# Design review of a minibinder against PorP/SprF

The target was the type IX secretion system membrane protein PorP/SprF from Sphingobacteriales.

Target sequence: MALLVSGLMSGTASAQLAPLGAMYYHNQYLNNPAFAGKGQGLEVDLGYRQQWSTVPGSPKVQVLTGSYAMTPRAGLGLNVYNDQMGLFKRTRVMGSYAYHLPLNSKGDKLSFGVSLGFMDELVDQGLIDGDPSDPSTRNFNQRQQYVDGDFGVAYTSGKLSLQAAMPNLRNSLGFSEGEDQVVNDARLFAAASYKIRLSESEGVGLEPKVVFRGVRGMDNIFDVGANFTFVDDKIGLMAMYHSTESTSFGLSAKVSKTFDILTLYTTNTAALAGQTNGSFELNLKINLFGK

Starting binder sequence: DIEEIEEEIAEAKFGLTFLENFRDFMKKILKKVKKNSDGSSSSKILILVIEIMIAFLEIGIKQVREDIEEAEERLRRRRRRR

The two are predicted to dock like this:
Amino acid sequence: MALLVSGLMSGTASAQLAPLGAMYYHNQYLNNPAFAGKGQGLEVDLGYRQQWSTVPGSPKVQVLTGSYAMTPRAGLGLNVYNDQMGLFKRTRVMGSYAYHLPLNSKGDKLSFGVSLGFMDELVDQGLIDGDPSDPSTRNFNQRQQYVDGDFGVAYTSGKLSLQAAMPNLRNSLGFSEGEDQVVNDARLFAAASYKIRLSESEGVGLEPKVVFRGVRGMDNIFDVGANFTFVDDKIGLMAMYHSTESTSFGLSAKVSKTFDILTLYTTNTAALAGQTNGSFELNLKINLFGK
Amino acid sequence: DIEEIEEEIAEAKFGLTFLENFRDFMKKILKKVKKNSDGSSSSKILILVIEIMIAFLEIGIKQVREDIEEAEERLRRRRRRR
């Protein structure tokens, strides 16, 4: 019982605190609406993460994003996010607009993004094996549906990237009332990274990154890592240490001009040590109309 | 061309309105967060990041206003040639 309650609270926080690892390098729109339409053309990402466990109800995440460069200064985004942790199910659908302001002819930009959309949260009591005559079994299903939004900003140059976002604004501002459950939502996201070109002719580069994540009701999370690219920037190896005592390792490949693939493995956090074997993540990126 | 400059100005004015509304809403959020602050490190960091976001917005607003002024001067020069 204590492990189950701790798992629910930790699992809810972990799913909301640690979005898909693709957010670090591969798909920054996942966690910051300022990246909507920042590239060229249309990018579609399909992501999946599964906690590796023998117990039913292991955390699962699925995502679909679309990021479209509508004009040189305007981007649109769509983010459909499904999250399941034990009895908790959450669907999030967000539309995004971003304004990309050039600061000079060198390619430095300020980007500003907003999202608006819907959340559908369910505690699915139908997954509880219980006596149908037990009133507590029959009375446990709860569903909440509400509107939510995100804000984000970013500064990017050819080498330096700085960003900040406030995901899940509704919960950050305390609009969630009347529930006794502990809701641990990310309030704040900030990141800085710097591109180091190790070999121009061989396409070898390194991008260290630091990330700060604020979560209501929990310790702040700090992430540190880097992405190493080679073979004309077609293959990437990333590692990211999380202050939750967990590490992510990623391998990416640009298989063609159209398809990029990322696979990622994340070790258990200290709270989950001995309960699971970590999590596995896969992302397919489809690039359309980029030239 | 006069029409292209006019379209440039219209897009920039839309962008300016977006940034100004964004900035104004962020200022409302900051006021609420400061009112509800418990003085913790987490509250102080949240306030700092919101303030940084507002600062980026003010820089962006200033830049877009300058872009509009430059485009309007270009439009006046082209209209004088006619």
């Amino acid at each position: 019982m204590a492990l189950l309650v701790s798992g629910l609270m930790s699992g809810t926080a972990s799913a909301q605190l640690a979005p898909l690892g693709a957010m670090y390098y591969h798909n920054q729109y996942l966690n910051n609406p300022a990246f909507a339409g920042k590239g060229q053309g249309l990018e579609v990402d399909l992501g999946y993460r599964q906690q590796w466990s023998t117990v039913p109800g292991s955390p699962k995440v699925q995502v679909l994003t679309g990021s479209y460069a509508m004009t040189p200064r305007a981007g649109l985004g769509l983010n459909v996010y499904n999250d399941q942790m034990g009895l908790f199910k959450r669907t999030r659908v967000m539309g995004s607009y971003a304004y990309h302001l050039p600061l000079n002819s060198k390619g430095d930009k300020l980007s500003f993004g907003v999202s608006l959309g819907f959340m559908d949260e369910l505690v699915d009591q139908g997954l509880i094996d219980g006596d149908p005559s037990d009133p507590s079994t029959r009375n446990f299903n709860q569903r909440q549906q509400y509107v939510d939004g995100d804000f984000g900003v970013a500064y990017t140059s050819g080498k330096l990237s700085l960003q900040a976002a406030m995901p899940n604004l509704r919960n950050s501002l305390g609009f969630s009332e009347g529930e006794d459950q502990v809701v641990n939502d990310a309030r704040l996201f900030a990141a800085a990274s710097y591109k180091i070109r190790l070999s121009e002719s061989e396409g070898v580069g390194l991008e260290p990154k630091v990330v700060f994540r604020g979560v209501r009701g929990m310790d702040n999370i700090f992430d540190v890592g880097a992405n190493f690219t080679f073979v004309d920037d077609k293959i990437g190896l990333m590692a990211m240490y999380h202050s939750t005592e967990s590490t992510s390792f990623g391998l990416s490949a640009k298989v063609s001009k159209t398809f990029d693939i990322l696979t990622l493995y994340t070790t258990n956090t200290a709270a989950l040590a001995g309960q699971t074997n970590g999590s596995f993540e896969l992302n397919l990126k489809i690039n359309l109309f980029g030239k | 061309d006069i029409e292209e400059i006019e379209e440039e100005i219209a897009e920039a004015k839309f962008g300016l309105t977006f940034l100004e509304n964004f900035r104004d809403f962020m200022k409302k959020i900051l006021k609420k967060v400061k009112k509800n602050s418990d003085g913790s490190s987490s509250s102080k960091i949240l306030i700092l990041v919101i303030e940084i976001m507002i600062a980026f917005l003010e820089i962006g607003i200033k830049q877009v206003r300058e872009d509009i002024e430059e485009a309007e001067e270009r439009l006046r020069r082209r209209r004088r040639r006619r």

Every structure and binding effect described here was predicted by computation, and none was measured.

1. Against the starting design, the L19P/G60R variant lost on predicted affinity. Binder L19 had rested against target Y99 and F112, while G60 had grazed target L101, L110 and F112. The binder now adopted another pose, with P19 against target Y48, F280 and L282, and R60 against F280. Proline may have distorted the first helix, or arginine may have been too large and polar for the hydrophobic patch. The starting design was kept.

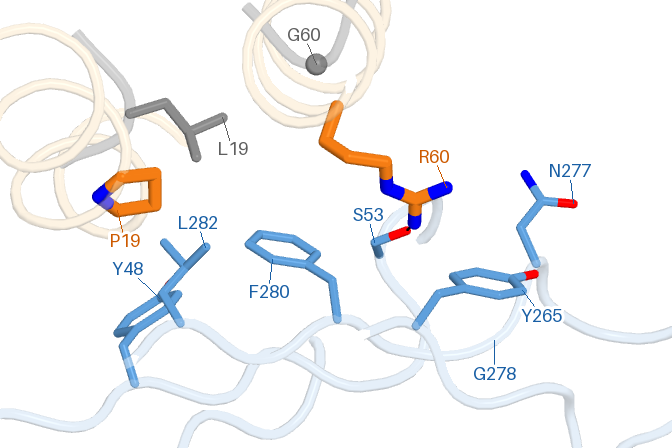
L19P/G60R near target Y48, F280 and L282, with the old binder laid onto the new pose, old side chains in gray, new ones in orange and target residues in blue. Only one of the repeated predictions is pictured each time, with dashes for its possible hydrogen bonds; some don't hold up in repeat predictions, and the text doesn't count them.

2. The I50P/Q63G variant was predicted to bind about as well as the starting design. P50 kept the isoleucine's contact with target M166, G63 retained little of the glutamine's contact with target L101, and binder L19 lost target Y99. A tie despite two residues that usually destabilize helices suggested that neither original side chain was essential. The substitutions were not adopted.

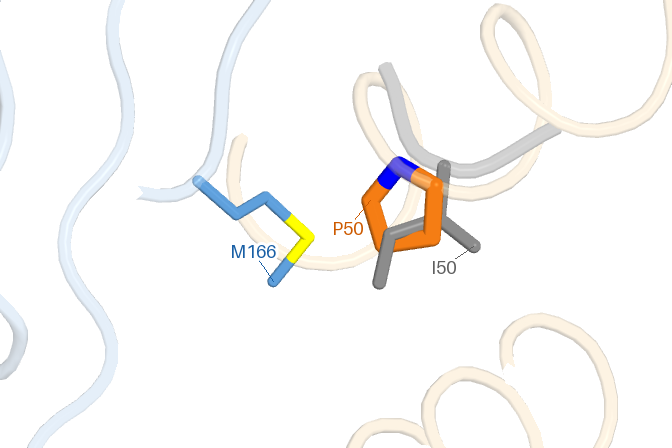
I50P beside target M166.

3. Following L19A/S42R, predicted affinity fell far below that of the starting design. Binder L19 had lain against target Y99 and F112, and S42 had just reached target N220, but the variant could not be placed reliably. Shortening the leucine plausibly removed useful packing against the aromatic rings, although the bulky arginine could also have been responsible. Both were discarded.

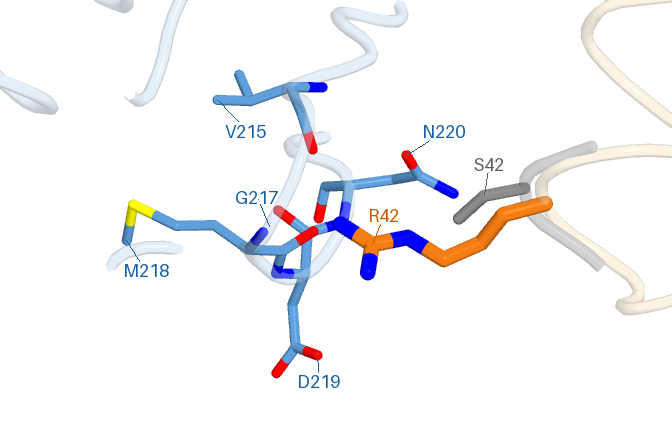
S42R near target M218, D219 and N220, with the variant laid onto the earlier pose.

4. When F56Q/Q63L was introduced into the starting design, modelled binding was greatly weakened. Binder F56 had contacted target V153, and Q63 target L101. In the altered pose, Q56 hydrogen-bonded to target T263 and L63 leaned on target W52. Since position 63 had tolerated glycine in step 2, replacing a hydrophobic ring with a polar amide at 56 was the likelier cause, though it was not isolated. The pair was dropped.

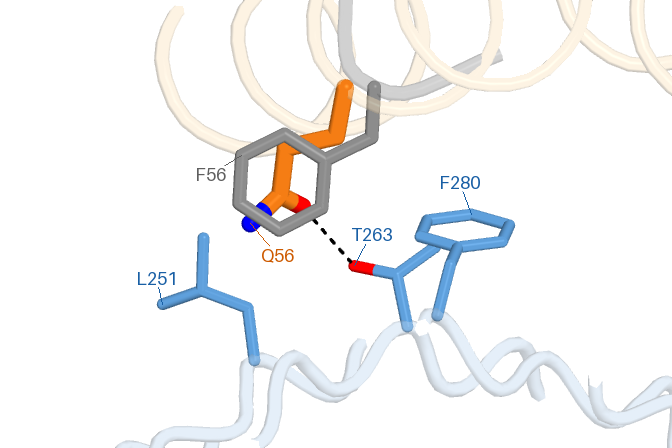
F56Q among target L251, T263 and F280, with the old binder laid onto the new pose.

5. The A12M/E66R variant was computed to bind more tightly than the starting design. Binder A12 had only brushed target Y99, whereas M12 lay against target R73, and binder E11 gained packing with target T71. Methionine's long, flexible side chain can fit along the hydrocarbon part of an arginine. Position 66 had no lasting target contact before or after, but an indirect effect of reversing its charge could not be excluded. Both substitutions were carried forward in the best design so far.

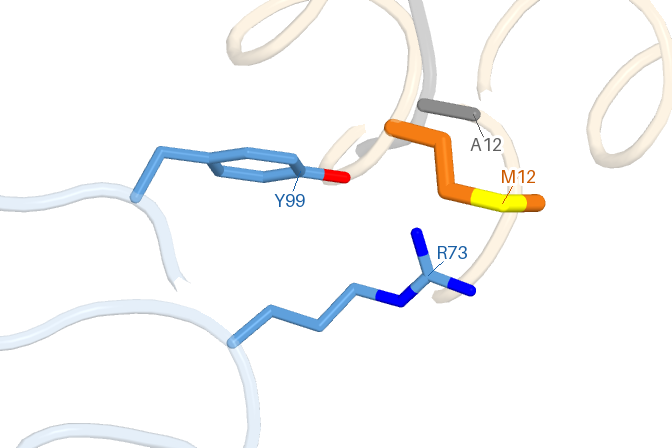
A12M with target R73 and Y99.

6. Against the best design so far, F18P/F25M lost heavily on predicted affinity. Binder F18 had nestled among target Y97, Y99, F112 and V114, and F25 had met target F151 and L173. No dependable pose emerged for the variant. Proline removed a well-surrounded ring along with a backbone hydrogen bond donor in the helix, which probably mattered, though the loss of the ring at 25 may have contributed. Neither was kept.

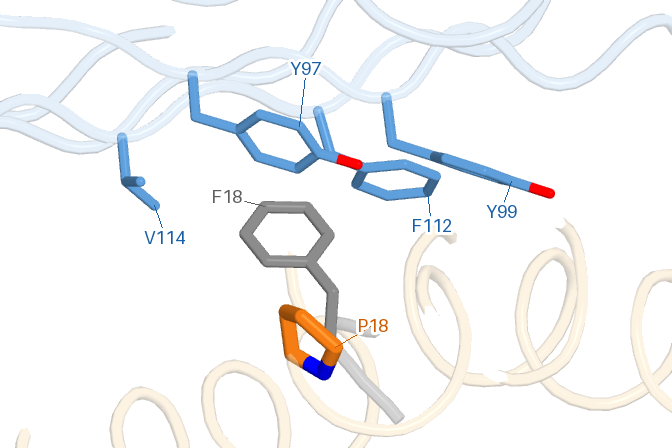
F18P with target Y97, Y99, F112 and V114.

7. The F25Y/G60M variant was predicted to bind far worse than the best design so far. Its placement was uncertain, leaving only the old contacts to interpret. Tyrosine added a hydroxyl where binder F25 had faced the nonpolar target residues F151 and L173. Methionine added bulk where G60 had sat close to target L101, L110 and F112, possibly holding the helix off the surface. The pair was set aside.

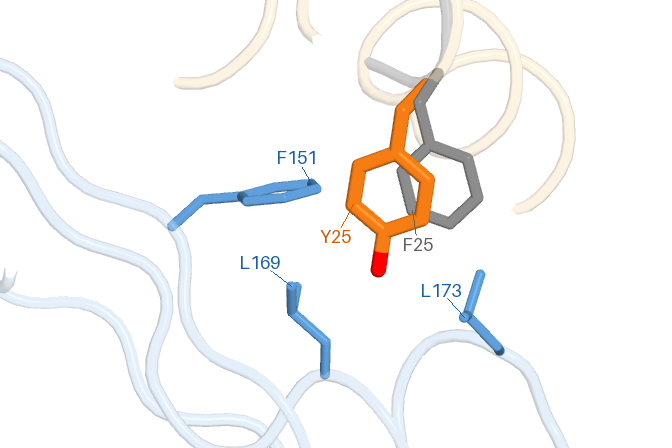
F25Y near target F151, L169 and L173, with the variant laid onto the earlier pose.

8. Following F18L/L46F, computed affinity decreased sharply relative to the best design so far. L18 kept target Y97 but no longer reached Y99, F112 or V114. F46 retained the leucine's contact with target L188 and added A186 and R216. The binder's second helix made further gains, including a hydrogen bond from S42 to target N220, but in the first helix F22 lost target F112, and F25 and I29 lost target F151. The gains apparently could not offset the loosened aromatic packing, and the variant was rejected.

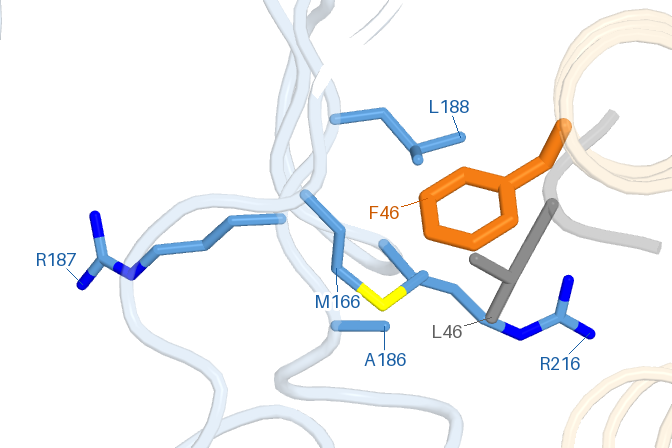
L46F with target A186, L188 and R216.

9. When F56I/G60W was introduced into the best design so far, predicted binding was severely weakened. Binder F56 had covered target V153, and G60 had skimmed target L101, L110 and F112. The variant had no trustworthy pose. Like arginine and methionine before it, tryptophan may have been too big for position 60, although the shorter, branched isoleucine at 56 was another possible cause. Neither was retained.

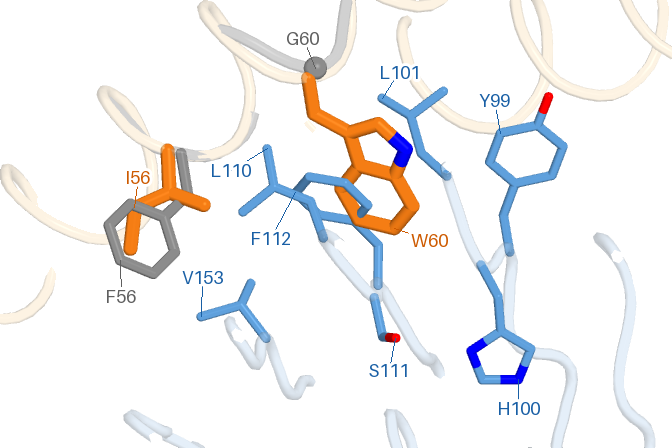
F56I/G60W near target L101, L110, F112 and V153, with the variant laid onto the earlier pose.

10. The E11A/L46A variant was expected to bind much less tightly than the best design so far. Binder E11 had both hydrogen-bonded to and rested against target T71, and L46 had touched target L188. No convincing complex was found. Alanine's side chain cannot make that hydrogen bond and offers little packing surface, so either truncation could have hurt. Both were left behind.

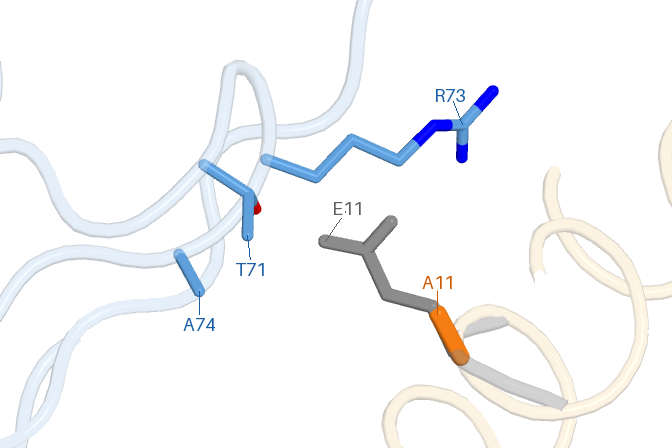
E11A near target T71, R73 and A74, with the variant laid onto the earlier pose.

11. Against the best design so far, F18Y/I50V lost by a wide margin on predicted affinity. Binder F18 had occupied the patch formed by target Y97, Y99, F112 and V114, and I50 had met target M166. The variant's position on the target was unresolved. Because position 50 had accepted proline, suspicion fell on the tyrosine hydroxyl, which would be costly to bury without a hydrogen bond partner. The pair was not taken up.

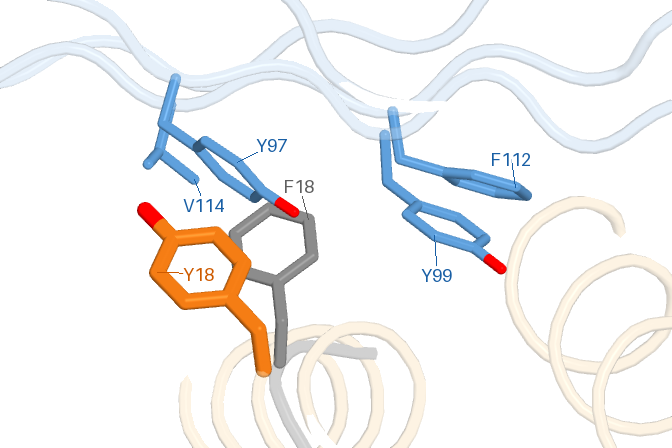
F18Y among target Y97, Y99, F112 and V114, with the variant laid onto the earlier pose.

12. The S42I/Q63M variant was predicted to bind worse than the best design so far. I42 made fuller contact with target N220 than serine had, and M63 reached target L103 as well as L101. Binder F18 gained target G113, and binder N36 formed a backbone hydrogen bond with target R216. However, binder M53 lost target F151 and M166, and F56 lost target V153. Contacts at the edges seemed to have come at the expense of the centre, and the substitutions were dropped.

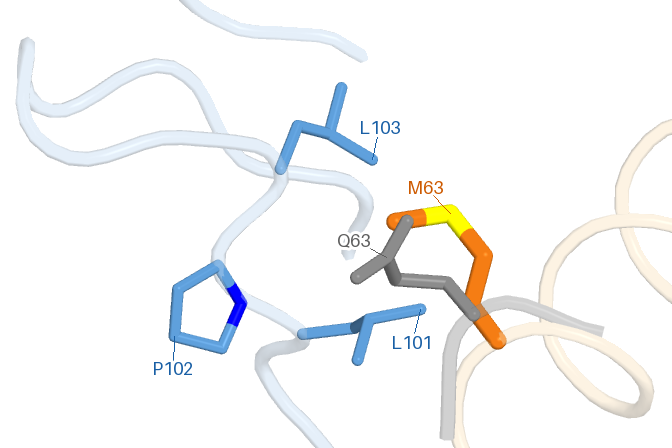
Q63M with target L101, P102 and L103.

13. Following M12D/M53L, modelled affinity dropped steeply from that of the best design so far. D12 replaced methionine's packing against target R73 with a salt bridge. Binder M53 had spanned target F151, G152, V153, A164 and M166, whereas L53 held only V153 and M166. Binder S42 gained a hydrogen bond to target R187, but E11, I29 and L46 lost packing with target T71, F151 and L188, respectively. Leucine probably lacked methionine's reach, and the new polar contacts did not appear to compensate. The variant was discarded.

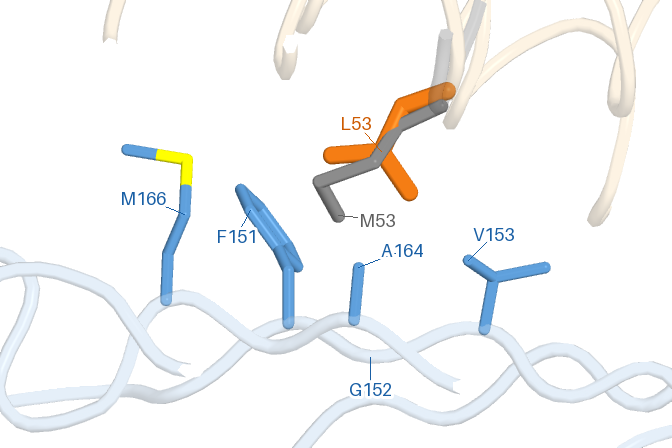
M53L with target F151, G152, V153, A164 and M166.

14. When E11I/L57I was introduced into the best design so far, computed binding became much weaker. Binder E11 had hydrogen-bonded to target T71, and L57 had pressed against target F112. The variant gave no reliable pose. As in step 10, position 11 lost its hydrogen-bonding group, while branching nearer the backbone at 57 may have spoiled the fit to the ring. The effects could not be separated, and neither substitution was kept.

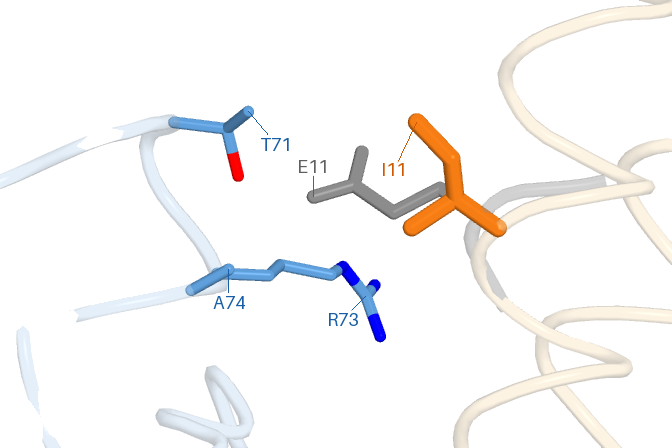
E11I near target T71, R73 and A74, with the variant laid onto the earlier pose.

15. The L46E/I50A variant was predicted to bind more tightly than the best design so far. E46 exchanged leucine's contact with target L188 for a salt bridge with target R187, and A50 only grazed target M166, which isoleucine had lain against. In the binder's first helix, F22, I29 and K32 gained contacts with target G113, L169 and S172, respectively. The charge pair may have anchored the second helix, and the smaller residue at 50 may have let the first settle closer. Neither was tested alone, and both joined A12M/E66R in the best design so far.

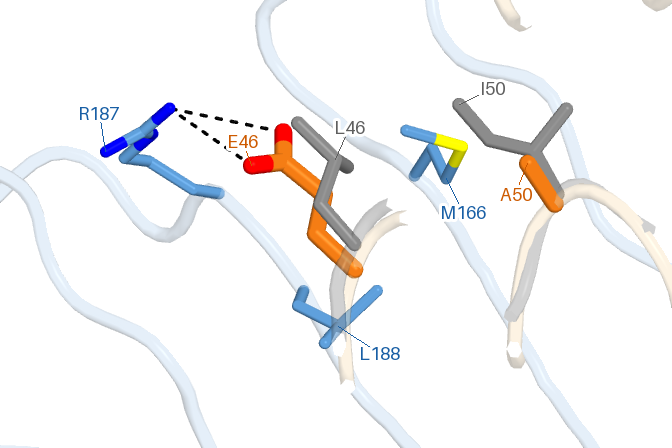
L46E/I50A with target M166, R187 and L188.

16. Against the best design so far, S42D/M53F lost on predicted affinity. Binder S42 had hydrogen-bonded to target N220, whereas D42 made only glancing contact with target R216 and G217. F53 kept methionine's partners and added target A164 and A165, while binder I45, V49 and F56 gained target L188, M166 and F112, respectively. Yet the first-helix contacts acquired in step 15 disappeared. The rigid ring may have propped that helix away, or the lost hydrogen bond may have mattered more. The pair was not adopted.

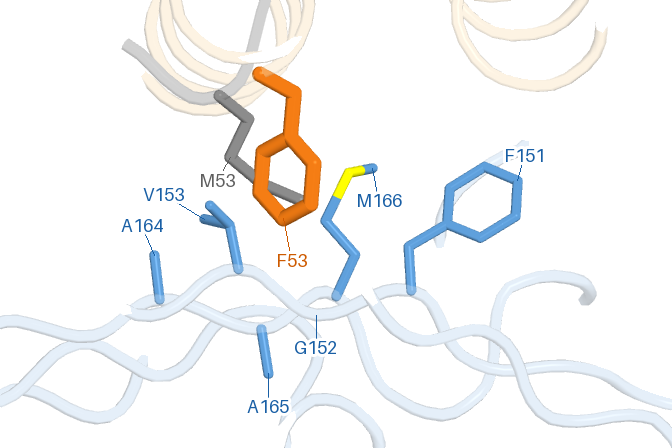
M53F with target F151, V153, A164, A165 and M166.

The best design overall came from step 15. It carried A12M/L46E/I50A/E66R, had a confidently modelled interface, and was predicted to bind far better than the starting design.

Final binder sequence: DIEEIEEEIAEMKFGLTFLENFRDFMKKILKKVKKNSDGSSSSKIEILVAEIMIAFLEIGIKQVRRDIEEAEERLRRRRRRR

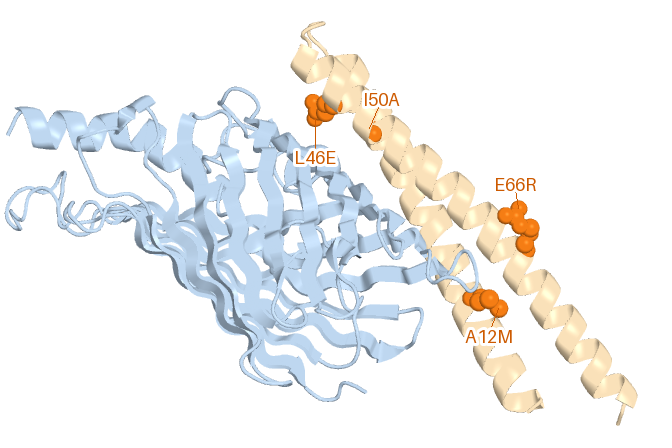
The whole final complex, with the target in pale blue, the binder in pale orange and the side chains of A12M/L46E/I50A/E66R as orange spheres.

The predictions favored a binder that laid both helices on a hydrophobic face of the target's strands. On the first helix, F14, F18, L19 and F22 covered the patch of target Y97, Y99, F112 and V114, while F22, F25, M26 and I29 gathered around target F151. On the second, the preferred design had a flexible methionine at 53 across target F151, V153 and M166, phenylalanine at 56 against target L110 and V153, leucine at 57 against target F112, and glycine at 60. Alanine was enough at 50, at least alongside E46.

Around that core, the predictions favored glutamate at 11 for target T71, methionine at 12 for target R73, serine at 42 for target N220 and glutamate at 46 for target R187. They disfavored variants that replaced binder F18 or L19, put a large residue at 60, made 56 polar, changed the shape of 53 or removed the hydrogen-bonding group at 11. Because substitutions always came in pairs, each single-position preference remained an inference. Added contacts did not improve predicted binding when packing at the centre or along the first helix was lost in exchange.